Interviewer: A tryptophan in a loop stands out among the histidines at this site on tungsten formylmethanofuran dehydrogenase from Sphingobacterium.

The target sequence is: MKKLQYNIDIIAPKELVADQMIGKETYPKWTTPFSPTSDFEGGWNKGNKIKFTSLDEHGKKHGVLAEIVEHIPHQFITMHHYGYLHGDQEITEGPELAGWENSFENYYFEEKEGVTTVRVEVTDDGEHSEHMNEIWPKALEKLKAMCEG

The starting minibinder, 83 residues long, is: MSEPEEVVLNLPKDVMEEMEDILIFFASLAGKIAKAMLKHSLKDIIKEHFGVELSDEVAEKLYKIVRREGMKKLRRMRRRERQ

Structure prediction before any mutation:
């Protein structure tokens, strides 16, 4: 299984960058390239469940269910995708989830001389990486602008 | 051939376009997870329009068709953004 990797250098302290990346008010702002209604419900502490949500053009809620595997404040966050939302339904088992046991999304923050490098790792399924390679850099540029501006 | 398979082979253009748009939506959310989410939505769309429940095998065939057409649409959208 391959990982997609994205990174960006942001002229800001890592504490600010990490807080902007996962903040309730700021997360929806930098993630708009994924969806204009991108948001989350839940917490970022180790062991917390968190839902990454958006609304389709008909107003139906969709989302990815994740568990925070590890969170060292302002250093890294690792999470495991374990299911999805289909409206009010949580789908966490069944043959359509085969292979999800190895689905991870990880954020890393490293600061050197006032510049924070954010590194993102996402498990690749081989089918949608072309689109992910288009939108992750756009989202990270929004995070950069938000932190620097 | 069963009614579900025949429905999938003869989709009206507007239903196919709806499916292409929802593929683009899910492709923006998550890679590996997008397929499961998309297949679930495609089954719902077929049930809503035709009253037919797709088996997982037929839904897989539909997914492949929709992915092909949706990715063509997405590539066209990107080309226009670059001008």

How do they meet?

Designer: All structures and binding effects here come from computation rather than measurement. The binder's second helix lies against target residues S54 to D56 and H62. Its third meets that tryptophan, W100, along with the target's Y84 and H86, while its fourth faces the target's acidic E127, E130 and E134. Each step is compared with the parent, the best design so far.

Interviewer: What does A34G do in the third helix?

Designer: Predicted affinity is about unchanged, so the parent stays. The alanine only grazes target H128, and glycine makes no steady contact, so there seems little to lose.

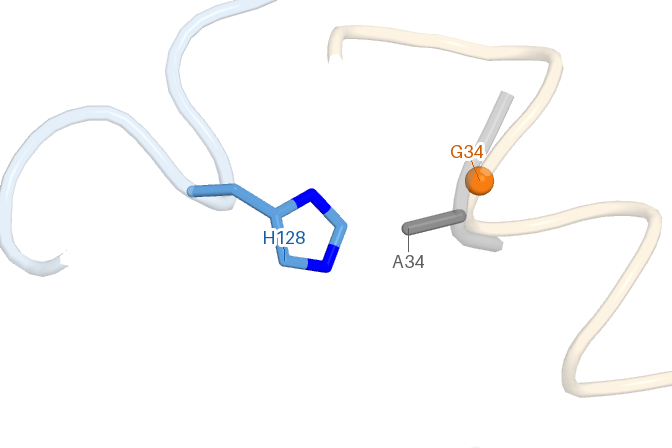
A34G near target H128, with the old side chain in gray, the new in orange and target residues in blue. Here and below, any dashes link polar atoms that lie close in one sampled model; the discussion ignores those that don't recur across predictions.

Interviewer: And A34K?

Designer: It also ranks level and is left behind. Lysine reaches the target's W100 and hydrogen-bonds to its S103 and T123 backbone. Neighbouring binder residues both gain and lose contacts, so the changes may cancel.

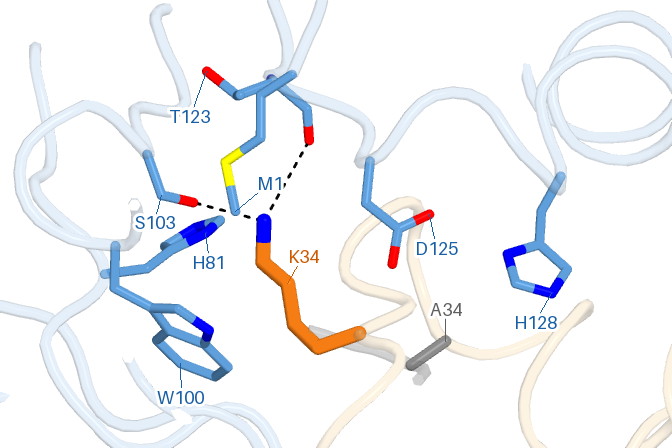
A34K among target residues including W100, S103 and T123.

Interviewer: What about A27L, in the second helix?

Designer: Expected binding is much the same, and alanine stays. Leucine keeps the contact with target H131 and adds H128, but binder K35 and Y63 lose contacts with target E127, perhaps offsetting that gain.

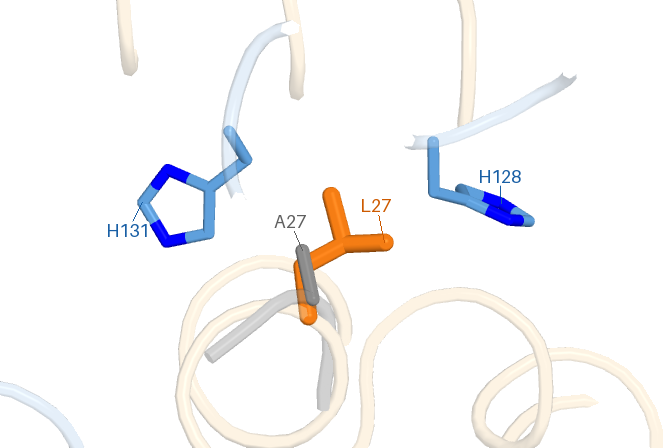
A27L beside target H128 and H131.

Interviewer: How do F26M, D44G and Y63F fare together?

Designer: They are predicted to diminish binding sharply and are discarded. In the parent, F26 rests on target H62, D44 pairs with target K60 and hydrogen-bonds to H86, and Y63 hydrogen-bonds to target E127. The mutations remove a ring, a charge and a hydroxyl from different helices. The variant cannot be placed reliably, and no single mutation can be blamed.

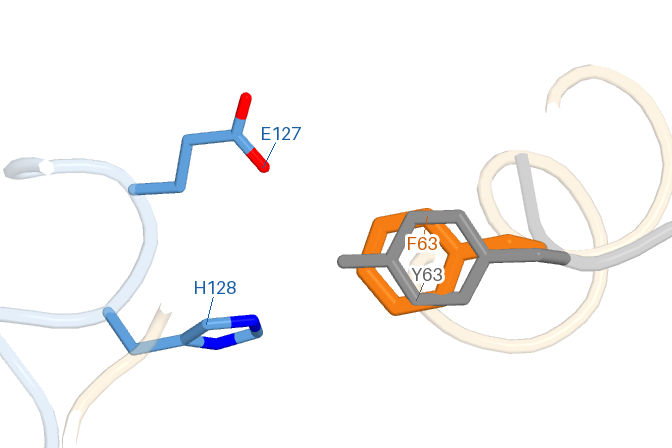
Y63F with target E127 and H128.

Interviewer: What happens with Y63E alone?

Designer: It ranks far lower, again with no dependable binding geometry, so tyrosine stays. An acid replaces the fourth-helix ring that lies against target E127. Repulsion between the glutamates is plausible, as is lost aromatic packing.

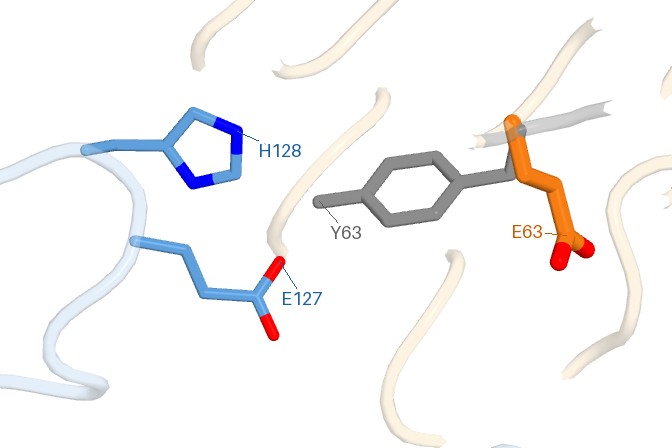
Y63E laid onto the parent's pose, near target E127 and H128.

Interviewer: And H40S, in the third helix?

Designer: Predicted affinity decreases, and the parent keeps histidine. Serine still hydrogen-bonds to target Y84 and touches H86, but gives up the ring's packing against target Y84 and I91. That suggests the position needs bulk as well as a polar group.

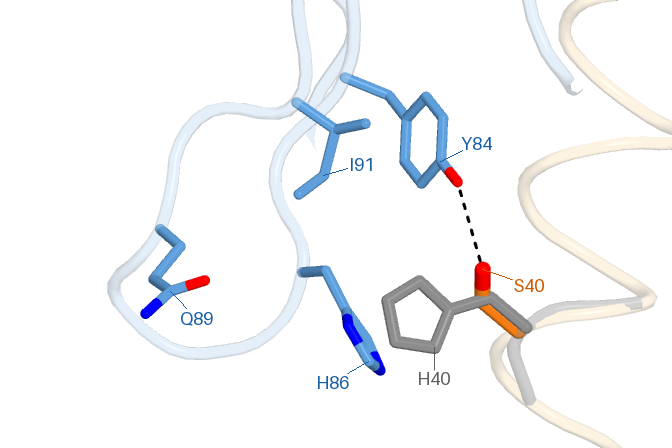
H40S with target Y84, H86, Q89 and I91.

Interviewer: What comes of D21N, I22M and K32P?

Designer: Together they are predicted to boost binding, and this becomes the parent. In the second helix, D21N removes a negative charge near target E57, which may ease repulsion, while M22 keeps isoleucine's contact with target D56. Proline sits near the start of the third helix, where its ring is usually tolerated. It retains target W100 and trades G99 and D125 for M1 and S103. Binder K39 also gains a salt bridge to target E96. The credit belongs to the set.

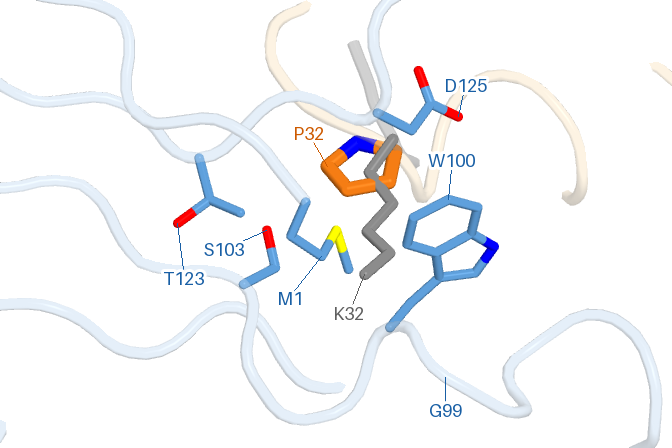
K32P among target residues including M1, W100, S103 and D125.

Interviewer: How about F26S, G31T and K39Y?

Designer: That variant is expected to be a much weaker binder and is dropped. Serine loses the phenylalanine's contact with target H62, and tyrosine gives up the salt bridge to target E96. T31, at the start of the third helix, gains contact with target V64 and a hydrogen bond to H81, but new contacts need not mean a better fit.

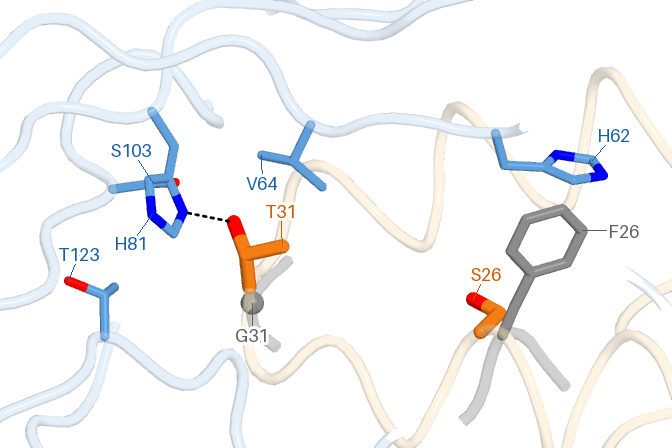
G31T and F26S with target residues including H62, V64 and H81.

Interviewer: What does A59V do in the fourth helix?

Designer: The ranking hardly moves, and the parent stands. Neither side chain contacts the target steadily, which fits an indifferent result.

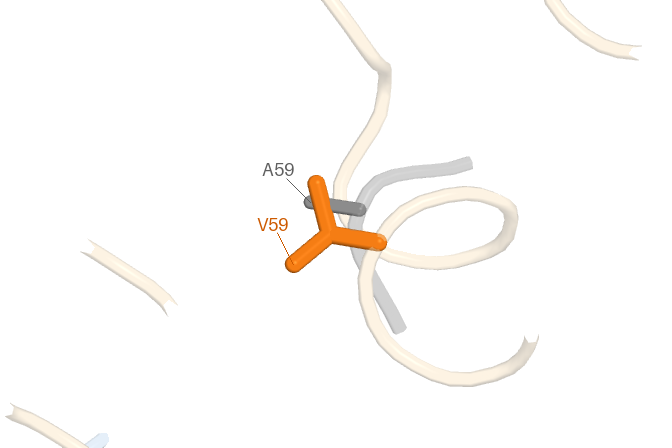
A59V, with no target residue close enough to be drawn.

Interviewer: And P32Y, M37Y and R75N?

Designer: Predicted binding holds about level, so none is kept. Y32 spreads over target residues including G99, W100 and T123, and Y37 adds a hydrogen bond to target H62. However, N75 loses arginine's salt bridge to target E130, and binder F25 loses much of its packing. Gains and losses may balance.

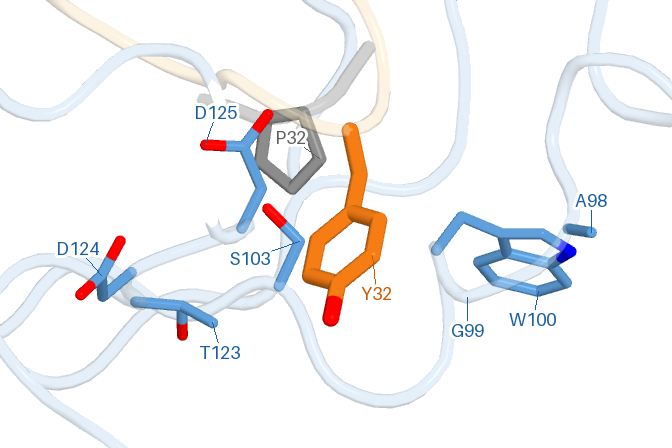
P32Y with target residues including G99, W100, T123 and D125.

Interviewer: What follows from M19A, L23Y and A59V?

Designer: Predicted affinity increases, and all three carry forward. The contacts do not explain it: positions 19 and 59 have no steady target partner, Y23 merely brushes target E127 and H128, and binder R67 loses a hydrogen bond to the E127 backbone. Since A59V alone is neutral, the second-helix mutations or the combination probably matter, perhaps through the binder's own packing.

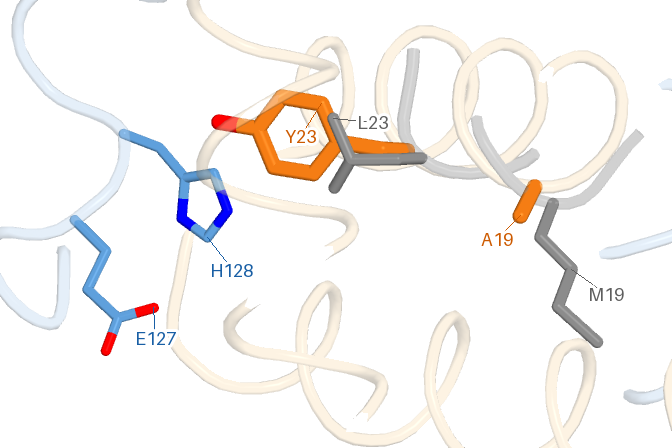
L23Y and M19A, with target E127 and H128.

Interviewer: How does S41Y fare in the third helix?

Designer: It ranks alongside the parent and is not adopted. Serine skims target H62 and H86, and the much larger tyrosine only skims H86. Binder L29 and M71 gain contacts, while M37 loses some and D44 loses its salt bridge to target K60, apparently an even trade.

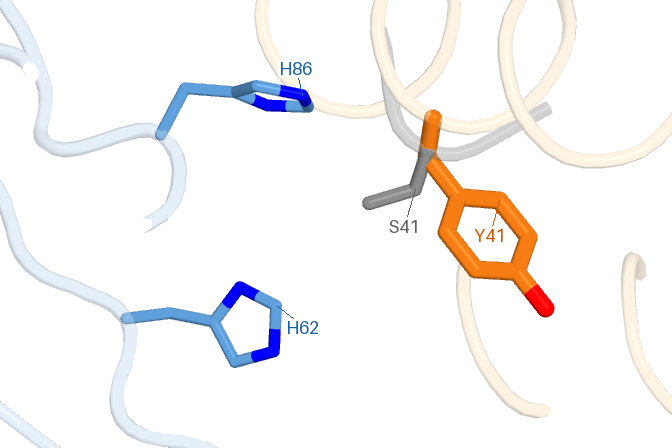
S41Y near target H62 and H86.

Interviewer: What about A30P, in the loop between the second and third helices?

Designer: This mutation ranks higher and gives the new parent. Alanine only grazes target V122, T123 and M132, whereas proline settles against M132. Binder S28 gains contact with target I135, and the backbone of binder G31 hydrogen-bonds to target D124. Proline restricts the backbone, so it may hold the loop in a shape that suits this surface. The gain comes even though binder P32 leaves target W100 and Y63 loses its hydrogen bond to target E127.

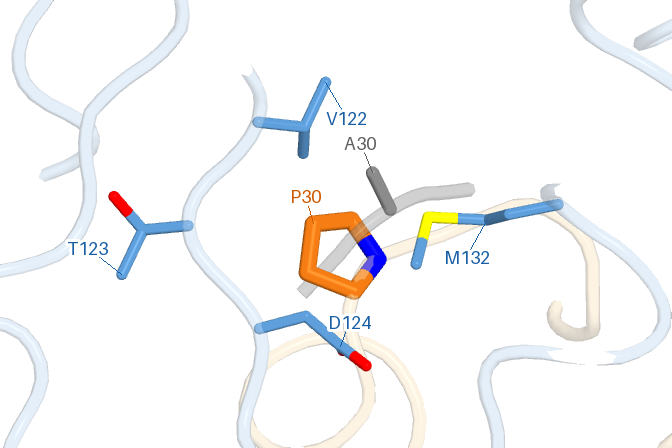
A30P with target V122, T123, D124 and M132.

Interviewer: And R78K, in the fourth helix?

Designer: Expected affinity is about the same, so arginine remains. It forms a salt bridge with target E130 and a hydrogen bond to H131, while lysine touches H131 and pairs with target E134 instead. Either positive side chain appears to suit this acidic helix.

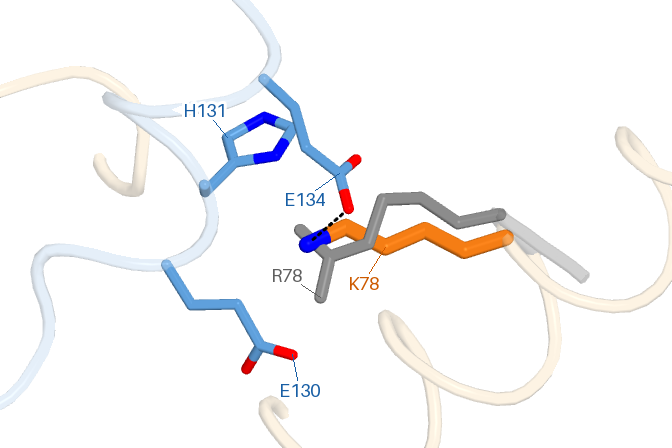
R78K facing target E130, H131 and E134.

Interviewer: What do F26N, P30T and R78N do?

Designer: Predicted affinity decreases steeply, and the parent is retained. N26 no longer holds target H62, and N78 cannot form the salt bridge to target E130. T30 touches target H81 and V122 instead of M132, and the binder's nearby contacts with target I135 and D124 disappear. Any of these could contribute.

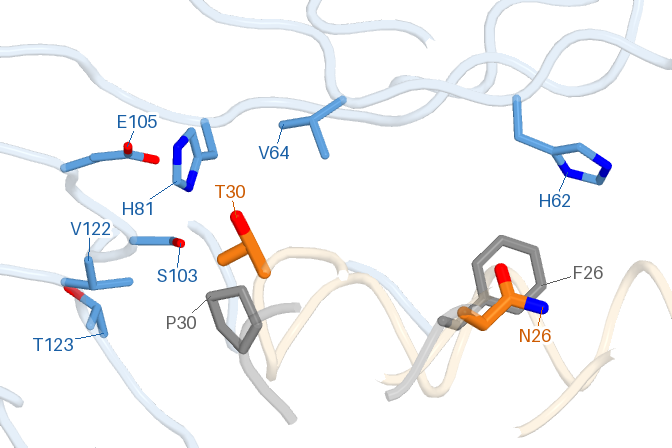
P30T and F26N with target residues including H62, H81 and V122.

Interviewer: How about F26S, S41M and R82L?

Designer: The set ranks far lower and is rejected. Serine again loses target H62, and although M41 now lies against that histidine, it does not rescue the design. L82 gives up a salt bridge to target E134, and binder P30 comes away from target M132. Position 26 is a recurring suspect, though it has not been changed alone.

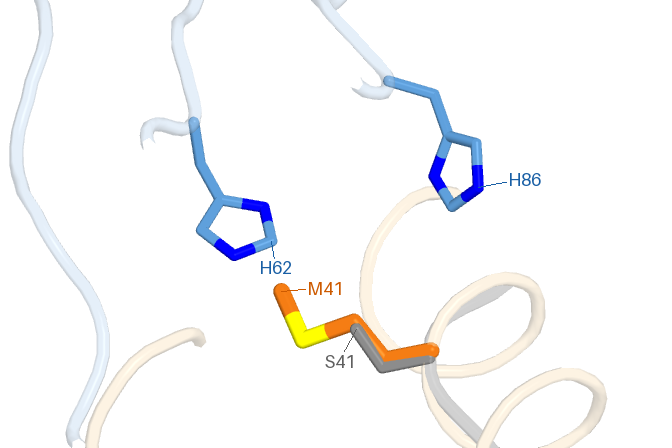
S41M beside target H62 and H86.

Interviewer: And F25L, K39L and H40N?

Designer: This is expected to be a weaker binder, so the parent stays. F25 spans target S54, L55, D56 and H62, while the smaller leucine keeps only D56. L39 loses the salt bridge to target E96. Like serine earlier, N40 preserves the hydrogen bond to target Y84 but not the packing against Y84 and I91, again suggesting that the ring matters.

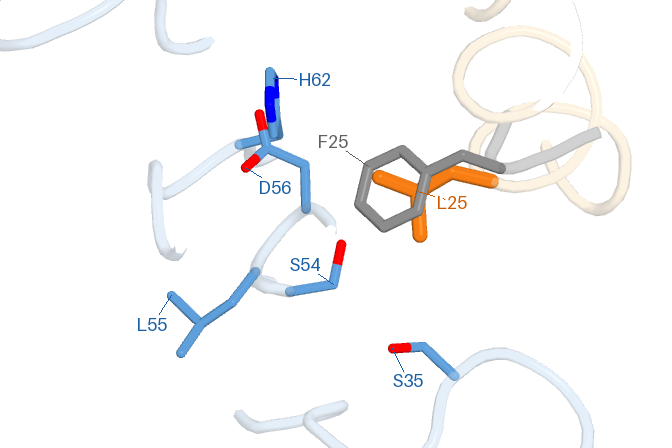
F25L with target S35, S54, L55, D56 and H62.

Interviewer: Which design is best overall?

Designer: The parent from the A30P step, which ranks far higher than the start and has a confidently predicted interface. It carries M19A, D21N, I22M, L23Y, A30P, K32P and A59V.

Its sequence is: MSEPEEVVLNLPKDVMEEAENMYIFFASLPGPIAKAMLKHSLKDIIKEHFGVELSDEVVEKLYKIVRREGMKKLRRMRRRERQ

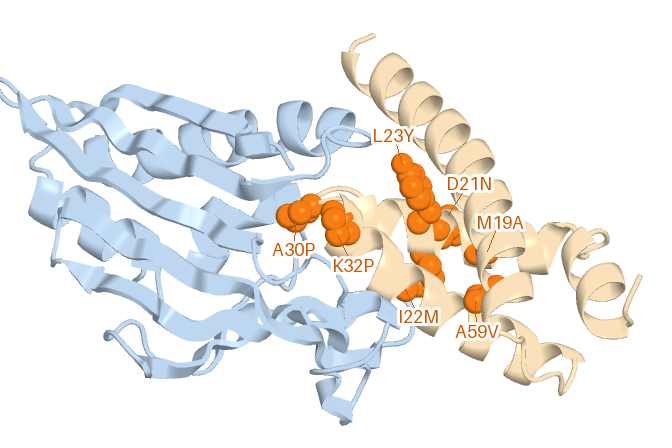
The whole final complex, with the target pale blue, the binder pale orange and side chains that differ from the start as orange spheres.

Interviewer: What does this target want from a binder?

Designer: The predictions favor a largely nonpolar centre flanked by matching charges. Binder F25 and F26 lay aromatic rings against the strands around target H62, while I33 and M37 supply nonpolar contact with target W100 and Y84. Single mutations support proline at binder position 30, against target M132, and histidine at 40, where it both packs and hydrogen-bonds.

Around that centre, they favor binder D44 opposite target K60, K39 opposite target E96, and positive side chains at 78 and 82 facing the target's acidic helix, with lysine or arginine serving at 78. A neutral residue at 21 avoids like charge near target E57. Support for these charges and for the phenylalanines comes from combined mutations, so it is less certain.

The predictions argue against an acid at binder position 63, a small side chain at 40, and combinations that strip away F26 along with a salt bridge. Simply adding bulk at 27, 34 or 41 brings no predicted gain, even when it makes new contacts.